# Swapping antibody residues against a DUF4325 protein

The target is a DUF4325 domain-containing protein from Pasteurellaceae, possibly just one domain of it. Its site combines helices bearing many charged residues with nearby strand and loop segments.

Target sequence: MTILYVKDFSTTPGARYRHLGKASGEEFRDDVLVPEFEKNKNLIVNLDGVRGYGSSFLDEAFAGLVRLNKFSEDEIKTLVSNIQSTNQSWITELTGYVNDALSAEGSEGK

Starting antibody Fv: VH: QVQLQESGAELVRPGASVKLSCKASGYDFTYDESNWVKQRPGQGLEWIGNIILETGKINYNQKFKDKATLTVDKSSNTAYIQLSSPTSEDSAVYYCTRSNVLTSYWGQGTTLTVSA VL: DIQLTQSPALMSASPGEKVTMTCSASSSVRRVYWYQQKPRSSPKPWIYLAYRLASGVPARFSGSGSGTSYSLTISSMEAEDAATYYCQQTTDKPSTFGGGTKLELK

Folding the sequences together gives this model.
């Protein structure tokens, strides 16, 4: 099993988009999360070792993964279920964003 | 911490198959790729291919598909490259690496010399 | 295959000078890495994902770029920075390296 630590990307994760600054949710999603998840569908993401996550980072990184339409709902649910953190509030928050994004994709008839 | 120890220098005759090794110590599951890289004097670096350790999937640079065979022994945490029918073109330093998209570790390199 | 062209192939700089070298891709890439290599040594990871300094790399180094154009910059040359620098892309397979920039101390 492969463990990807967000702290190795940044200990101070940034805003939503690349143009807003370094270590954005968009940057993490596109340059780190997608290529590692394409490689291994049993990927474990560990959130610990950072100072905190803004809501826009978590939404773009994880719910933004749904909006890319590159992965099945089952694959994304597995990824989220494998996320590790000693801070359950981060997991609860990002899971909510992912579930909202999954519901929106279903209601659009895709 | 991950350390990669490659096998010693080799001197072989053309056509004599050779197998180079790369033993990883301190390995954990963070670095799921085993890669091999060739460096000829004056030619720079060439990626030969990789093995994804969890799945066993192998990706070759097409240039090396008929030259190189990559394997991994998970029980000994050792990666191998076997070169078939070596020619002088295969004389180079061969590096092994372990990586993910955020980090990599490199072995010290193994010099292969293919004599006439 | 994505070709990476490094410029210049050879350059020199005096201590204290700003150094900039480039890596141009034949098509758009996102995952670009830099390595420092000294004679008789393996390449050392230097910069990850365009701008992230590897552990132990001095802060005078920086990386930047996007799309087809990437650069490595040394804000103030030190003697120990003399080396060959390689860029690599891992966006497309096969992964490819640039031809290198040899940086000499003037």

Binder residues carry H: (heavy chain) or L: (light chain), and target residues have no prefix. Numbering runs sequentially along each chain. Every structure and binding effect here is a computational prediction, not a measurement. Each trial is compared with the working design, the best so far.

## Trial 1: L:Y51Q

Q: What does L:Y51Q do in CDR-L2?

A: It is predicted to weaken binding. L:Tyr51 rests against Lys22 and Glu27 and hydrogen-bonds to Glu27 and the Ala23 backbone. Glutamine only grazes them, suggesting that polarity cannot replace the ring's reach and surface.

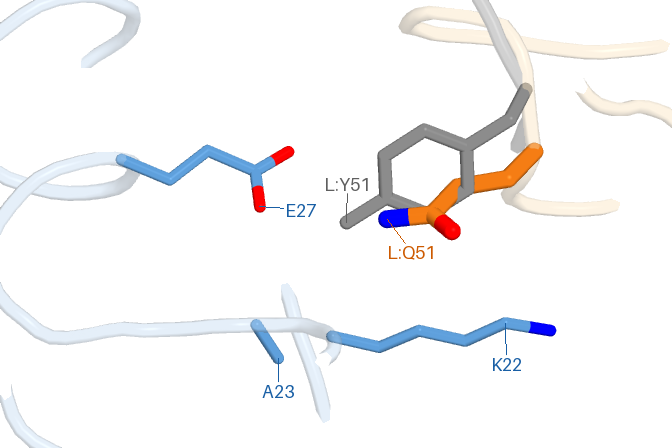
L:Y51Q beside Lys22, Ala23 and Glu27, with the old side chain gray, the new one orange and target residues blue. Only one of the repeated predictions is pictured each time, with dashes for its possible hydrogen bonds; the text goes by what most predictions agree on, which may be fewer bonds.

## Trial 2: H:T30I and H:T103K

Q: How do H:T30I in CDR-H1 and H:T103K in CDR-H3 fare?

A: Predicted binding strengthens, and both join the working design. H:Ile30 settles against Ile3, which threonine only brushed. H:Lys103 forms a salt bridge with Asp8, where threonine had no lasting contact. Either pairing could explain the gain.

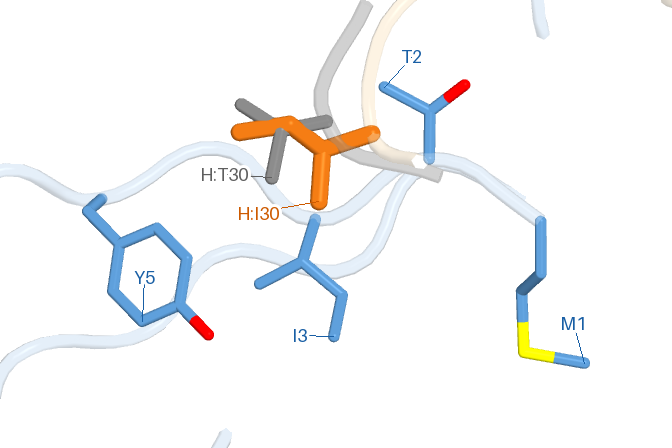
H:T30I near Met1, Thr2, Ile3 and Tyr5.

## Trial 3: H:D32Y and H:L102V

Q: What follows from H:D32Y in CDR-H1 with H:L102V in CDR-H3?

A: The pair is predicted to weaken binding. H:Tyr32 removes a negative charge near Glu36 and meets Thr2. However, H:Leu102 touches Leu4, Asp8, Phe9 and Val32, while the shorter valine loses Leu4 and Phe9. That lost hydrophobic contact may dominate.

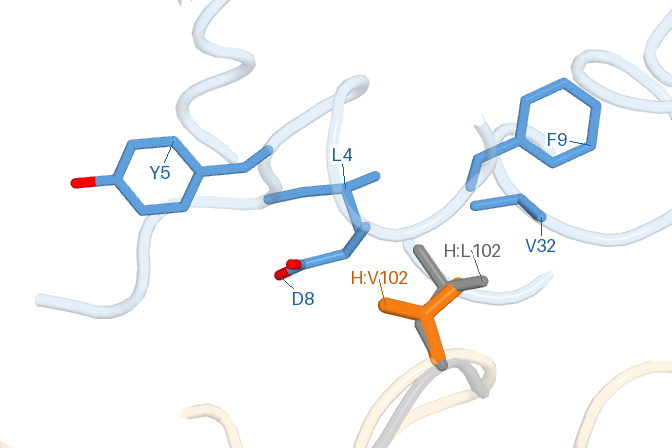
H:L102V among Leu4, Tyr5, Asp8, Phe9 and Val32.

## Trial 4: L:Y51W and L:R52F

Q: What happens with L:Y51W and L:R52F, neighbours in CDR-L2?

A: Binding is predicted to weaken greatly. The swaps remove the tyrosine's hydroxyl and the arginine that bonds to Glu27 and the Phe9 backbone. No reliable pose emerges, so the new contacts are unknown.

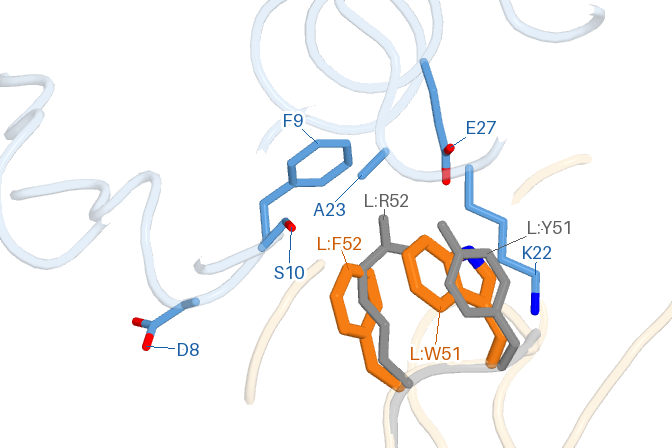
L:Y51W and L:R52F laid onto the earlier pose, near Phe9, Lys22, Ala23 and Glu27.

## Trial 5: L:Y51S

Q: How does L:Y51S compare?

A: Weaker binding is predicted. Serine keeps a hydroxyl but makes no stable target contact, probably because it is too short to reach Ala23 and Glu27.

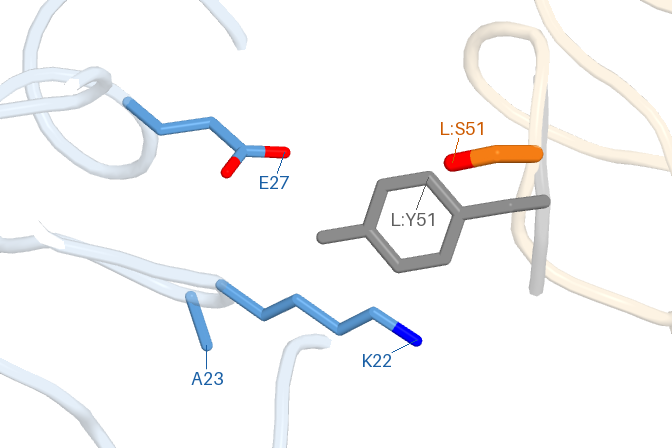
L:Y51S beside Lys22, Ala23 and Glu27.

## Trial 6: H:I52F and L:Y51K

Q: What comes of H:I52F in CDR-H2 with L:Y51K?

A: They are predicted to weaken binding sharply. Phenylalanine loses the isoleucine's contact with Lys39. L:Lys51 gives up the tyrosine's interactions and sits near the like-charged Arg18, while L:Arg30 loses its salt bridge to Asp31.

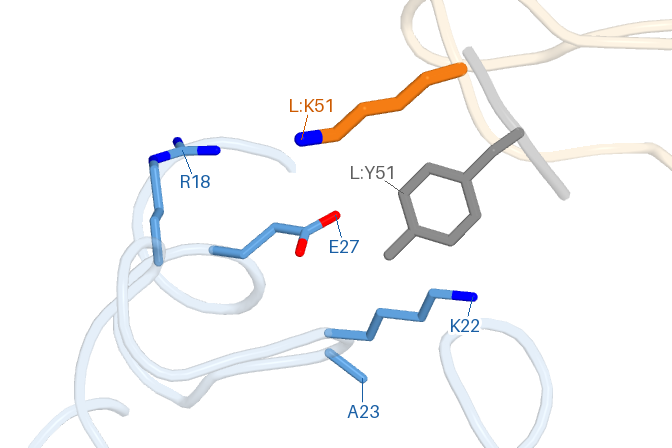
L:Y51K near Arg18, Lys22, Ala23 and Glu27.

## Trial 7: H:D32F and L:Y51D

Q: What is the effect of H:D32F with L:Y51D?

A: Predicted binding weakens considerably. H:Phe32 trades a likely repulsion from Glu36 for contact with Thr2, but L:Asp51 merely skims Lys22. A short acid seems a poor substitute for a hydrogen-bond donor to Glu27.

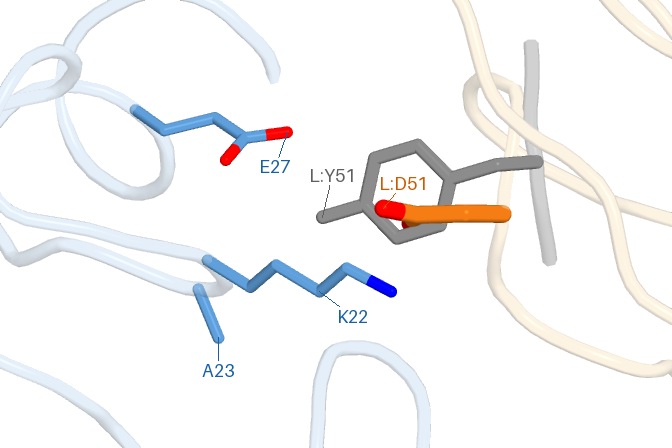
L:Y51D beside Lys22, Ala23 and Glu27.

## Trial 8: H:I30T and H:E54R

Q: How does the reversal H:I30T fare with H:E54R in CDR-H2?

A: This combination is predicted to weaken binding. Threonine gives up the Ile3 contact, while arginine touches Asn40 as glutamate did. L:Arg52 also loses its salt bridge to Glu27. Neither swap's share can be separated.

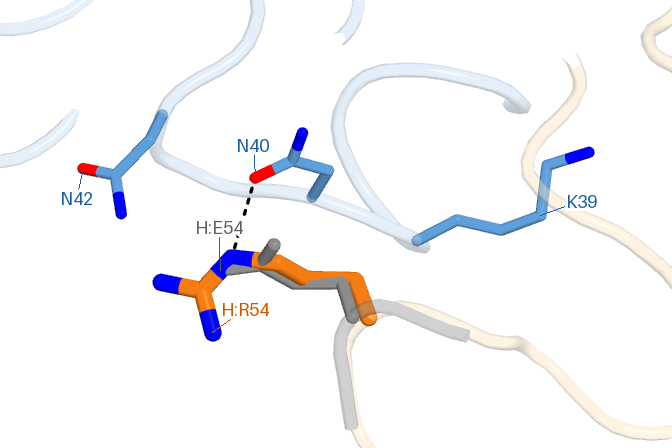
H:E54R near Lys39, Asn40 and Asn42.

## Trial 9: L:R52N

Q: What does L:R52N do?

A: It is predicted to strengthen binding and enters the working design. Asparagine only brushes Phe9, surrendering the arginine's bonds to Glu27 and the Phe9 backbone. Meanwhile, framework L:Tyr48 gains a hydrogen bond to the Asp8 backbone, and H:Val101 regains contact with Pro35. A smaller side chain may let these neighbours settle better.

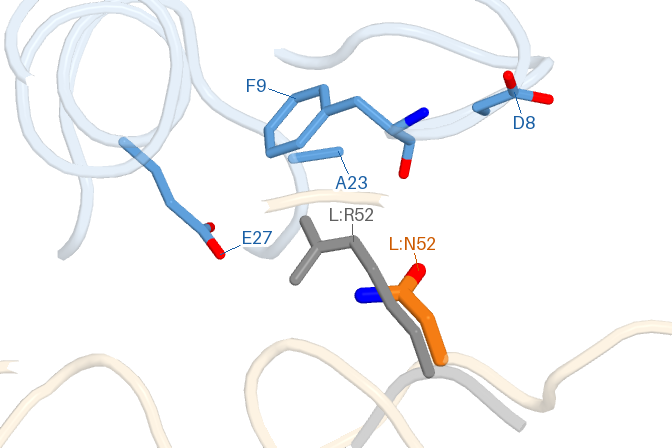
L:R52N near Asp8, Phe9, Ala23 and Glu27.

## Trial 10: H:S99L and L:Y51P

Q: What follows from H:S99L in CDR-H3 with L:Y51P?

A: Much weaker binding is predicted. Leucine, like serine, hardly reaches Lys39. Proline loses the tyrosine's hold on Lys22 and Glu27 and may distort the loop. The binder shifts, and H:Val101 leaves Pro35.

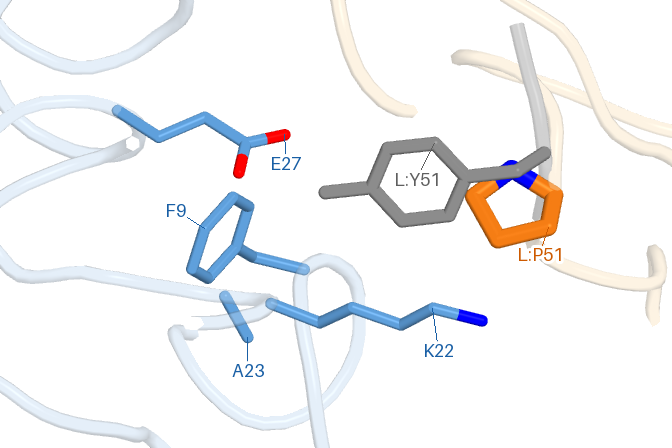
L:Y51P near Phe9, Lys22, Ala23 and Glu27.

## Trial 11: H:Y31S and H:E54N

Q: How do H:Y31S in CDR-H1 and H:E54N fare?

A: Together they are predicted to strengthen binding, and the working design takes both. H:Ser31 drops the tyrosine's Asn40 contact and grazes Thr2. H:Asn54 touches Asn40 as glutamate did, but without the charge. These contacts do not explain the gain.

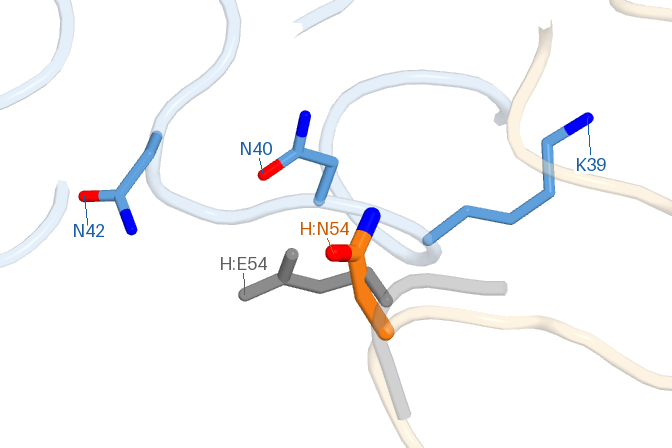
H:E54N near Lys39, Asn40 and Asn42.

## Trial 12: H:F29Y and H:I52Q

Q: What comes of H:F29Y in CDR-H1 with H:I52Q?

A: Binding is predicted to weaken. Where phenylalanine skimmed Met1 and Thr2, tyrosine lies against Ile3 and pairs with it backbone to backbone. H:Gln52 keeps the Lys39 contact, and salt bridges form elsewhere, though H:Asn54 leaves Asn40. The contacts offer no clear cause.

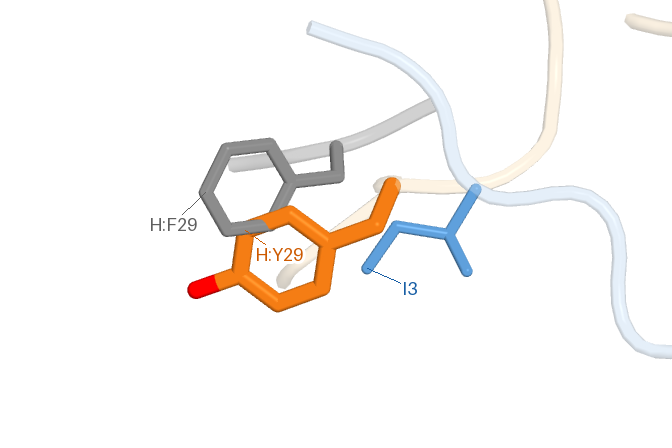
H:F29Y beside Ile3, with the old binder laid onto the new pose.

## Trial 13: H:V101K and L:R30K

Q: What happens with H:V101K in CDR-H3 and L:R30K in CDR-L1?

A: Predicted binding weakens severely, with no dependable pose. H:Val101 nestles against Val32, Pro35 and Glu36, a partly nonpolar spot that may not suit lysine. L:Lys30 keeps the charge but might not reproduce the arginine's salt bridge to Asp31.

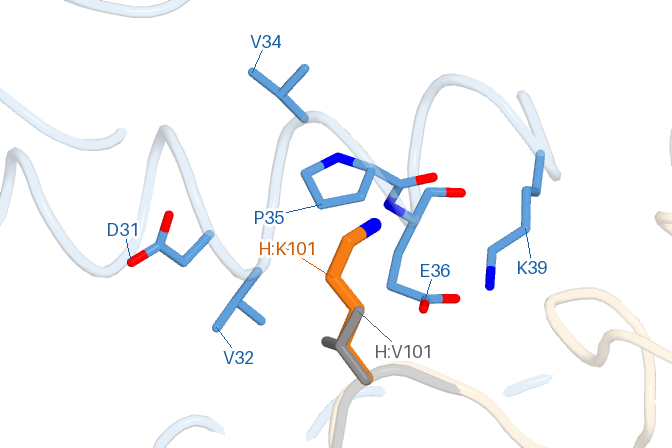
H:V101K laid onto the earlier pose, near Asp31, Val32, Pro35, Glu36 and Lys39.

## Trial 14: H:F29W and L:N52Y

Q: What is the effect of H:F29W with L:N52Y?

A: The swaps are predicted to weaken binding. H:Trp29 stays marginal, brushing Thr2. Unlike asparagine, L:Tyr52 presses against Phe9 and hydrogen-bonds to Glu27 and the Ala23 backbone. But L:Tyr51 loses its Glu27 bond and L:Tyr48 its packing against Asp8, suggesting competition between neighbours.

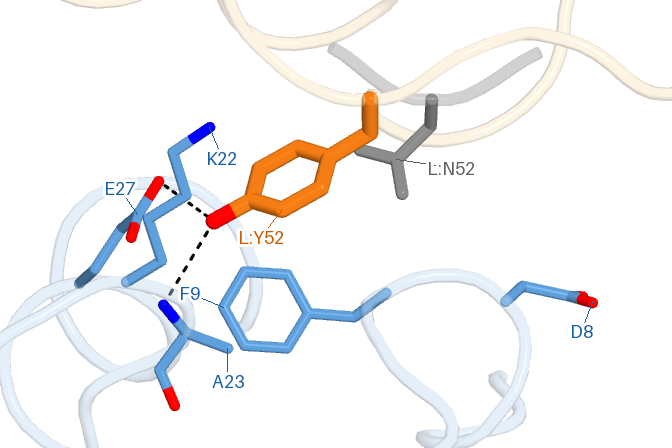
L:N52Y near Asp8, Phe9, Lys22, Ala23 and Glu27.

## Trial 15: L:R31F and L:L49I

Q: How do L:R31F in CDR-L1 and L:L49I in CDR-L2 fare?

A: A large weakening of binding is predicted. Phenylalanine still touches Asp31 but lacks the arginine's complementary charge. Isoleucine, like leucine, only grazes Phe9 and Val32. L:Tyr48 loses Asp8 and H:Val101 loses Pro35, so the cost may be partly indirect.

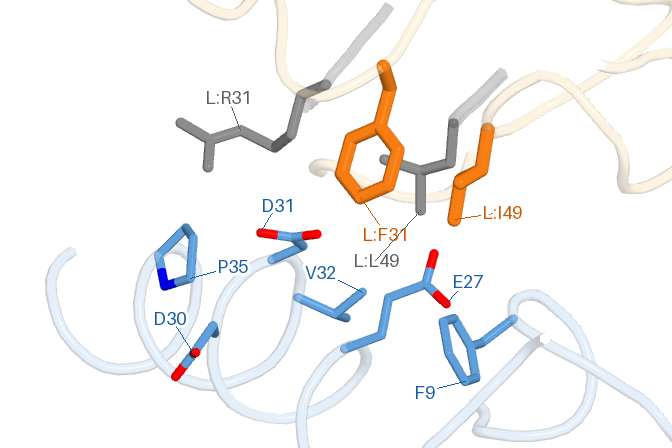
L:R31F and L:L49I near Phe9, Glu27, Asp31, Val32 and Pro35.

## The resulting design

The best design comes from trial 11 and carries H:T30I, H:Y31S, H:E54N, H:T103K and L:R52N. It is predicted to bind far more strongly than the start, with a confidently modelled interface.

Final sequence: VH: QVQLQESGAELVRPGASVKLSCKASGYDFISDESNWVKQRPGQGLEWIGNIILNTGKINYNQKFKDKATLTVDKSSNTAYIQLSSPTSEDSAVYYCTRSNVLKSYWGQGTTLTVSA VL: DIQLTQSPALMSASPGEKVTMTCSASSSVRRVYWYQQKPRSSPKPWIYLAYNLASGVPARFSGSGSGTSYSLTISSMEAEDAATYYCQQTTDKPSTFGGGTKLELK

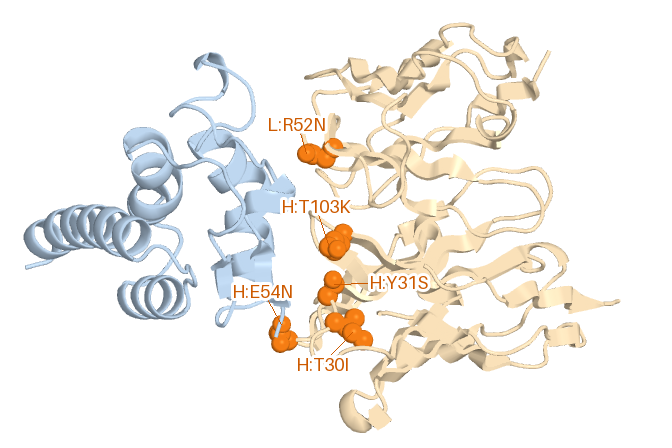
The final complex, with the target pale blue, the binder pale orange and changed side chains as orange spheres.

## What this target wants

The predictions favor aliphatic side chains in CDR-H3: H:Val101 against Val32, Pro35 and Glu36, and H:Leu102 against Leu4, Phe9 and Val32. They favor L:Tyr51 bonding to Glu27, with a small, neutral L:Asn52 beside it and L:Tyr48 reaching the Asp8 backbone.

Around these, the best model places L:Arg30 and L:Arg31 at Asp31, acidic H:Glu33 and hydrophobic H:Ile52 at Lys39, and neutral H:Asn54 at Asn40. H:Ile30, H:Ser31 and H:Lys103 arrive in favorable pairs, but their individual worth is uncertain.

The clearest swap to avoid is any of those tried at L:Tyr51. Paired swaps also argue, less firmly, against shortening H:Leu102, charging H:Val101 or putting rings at L:31 and L:52. Added contacts are a poor guide on their own, since they can come at a neighbour's expense.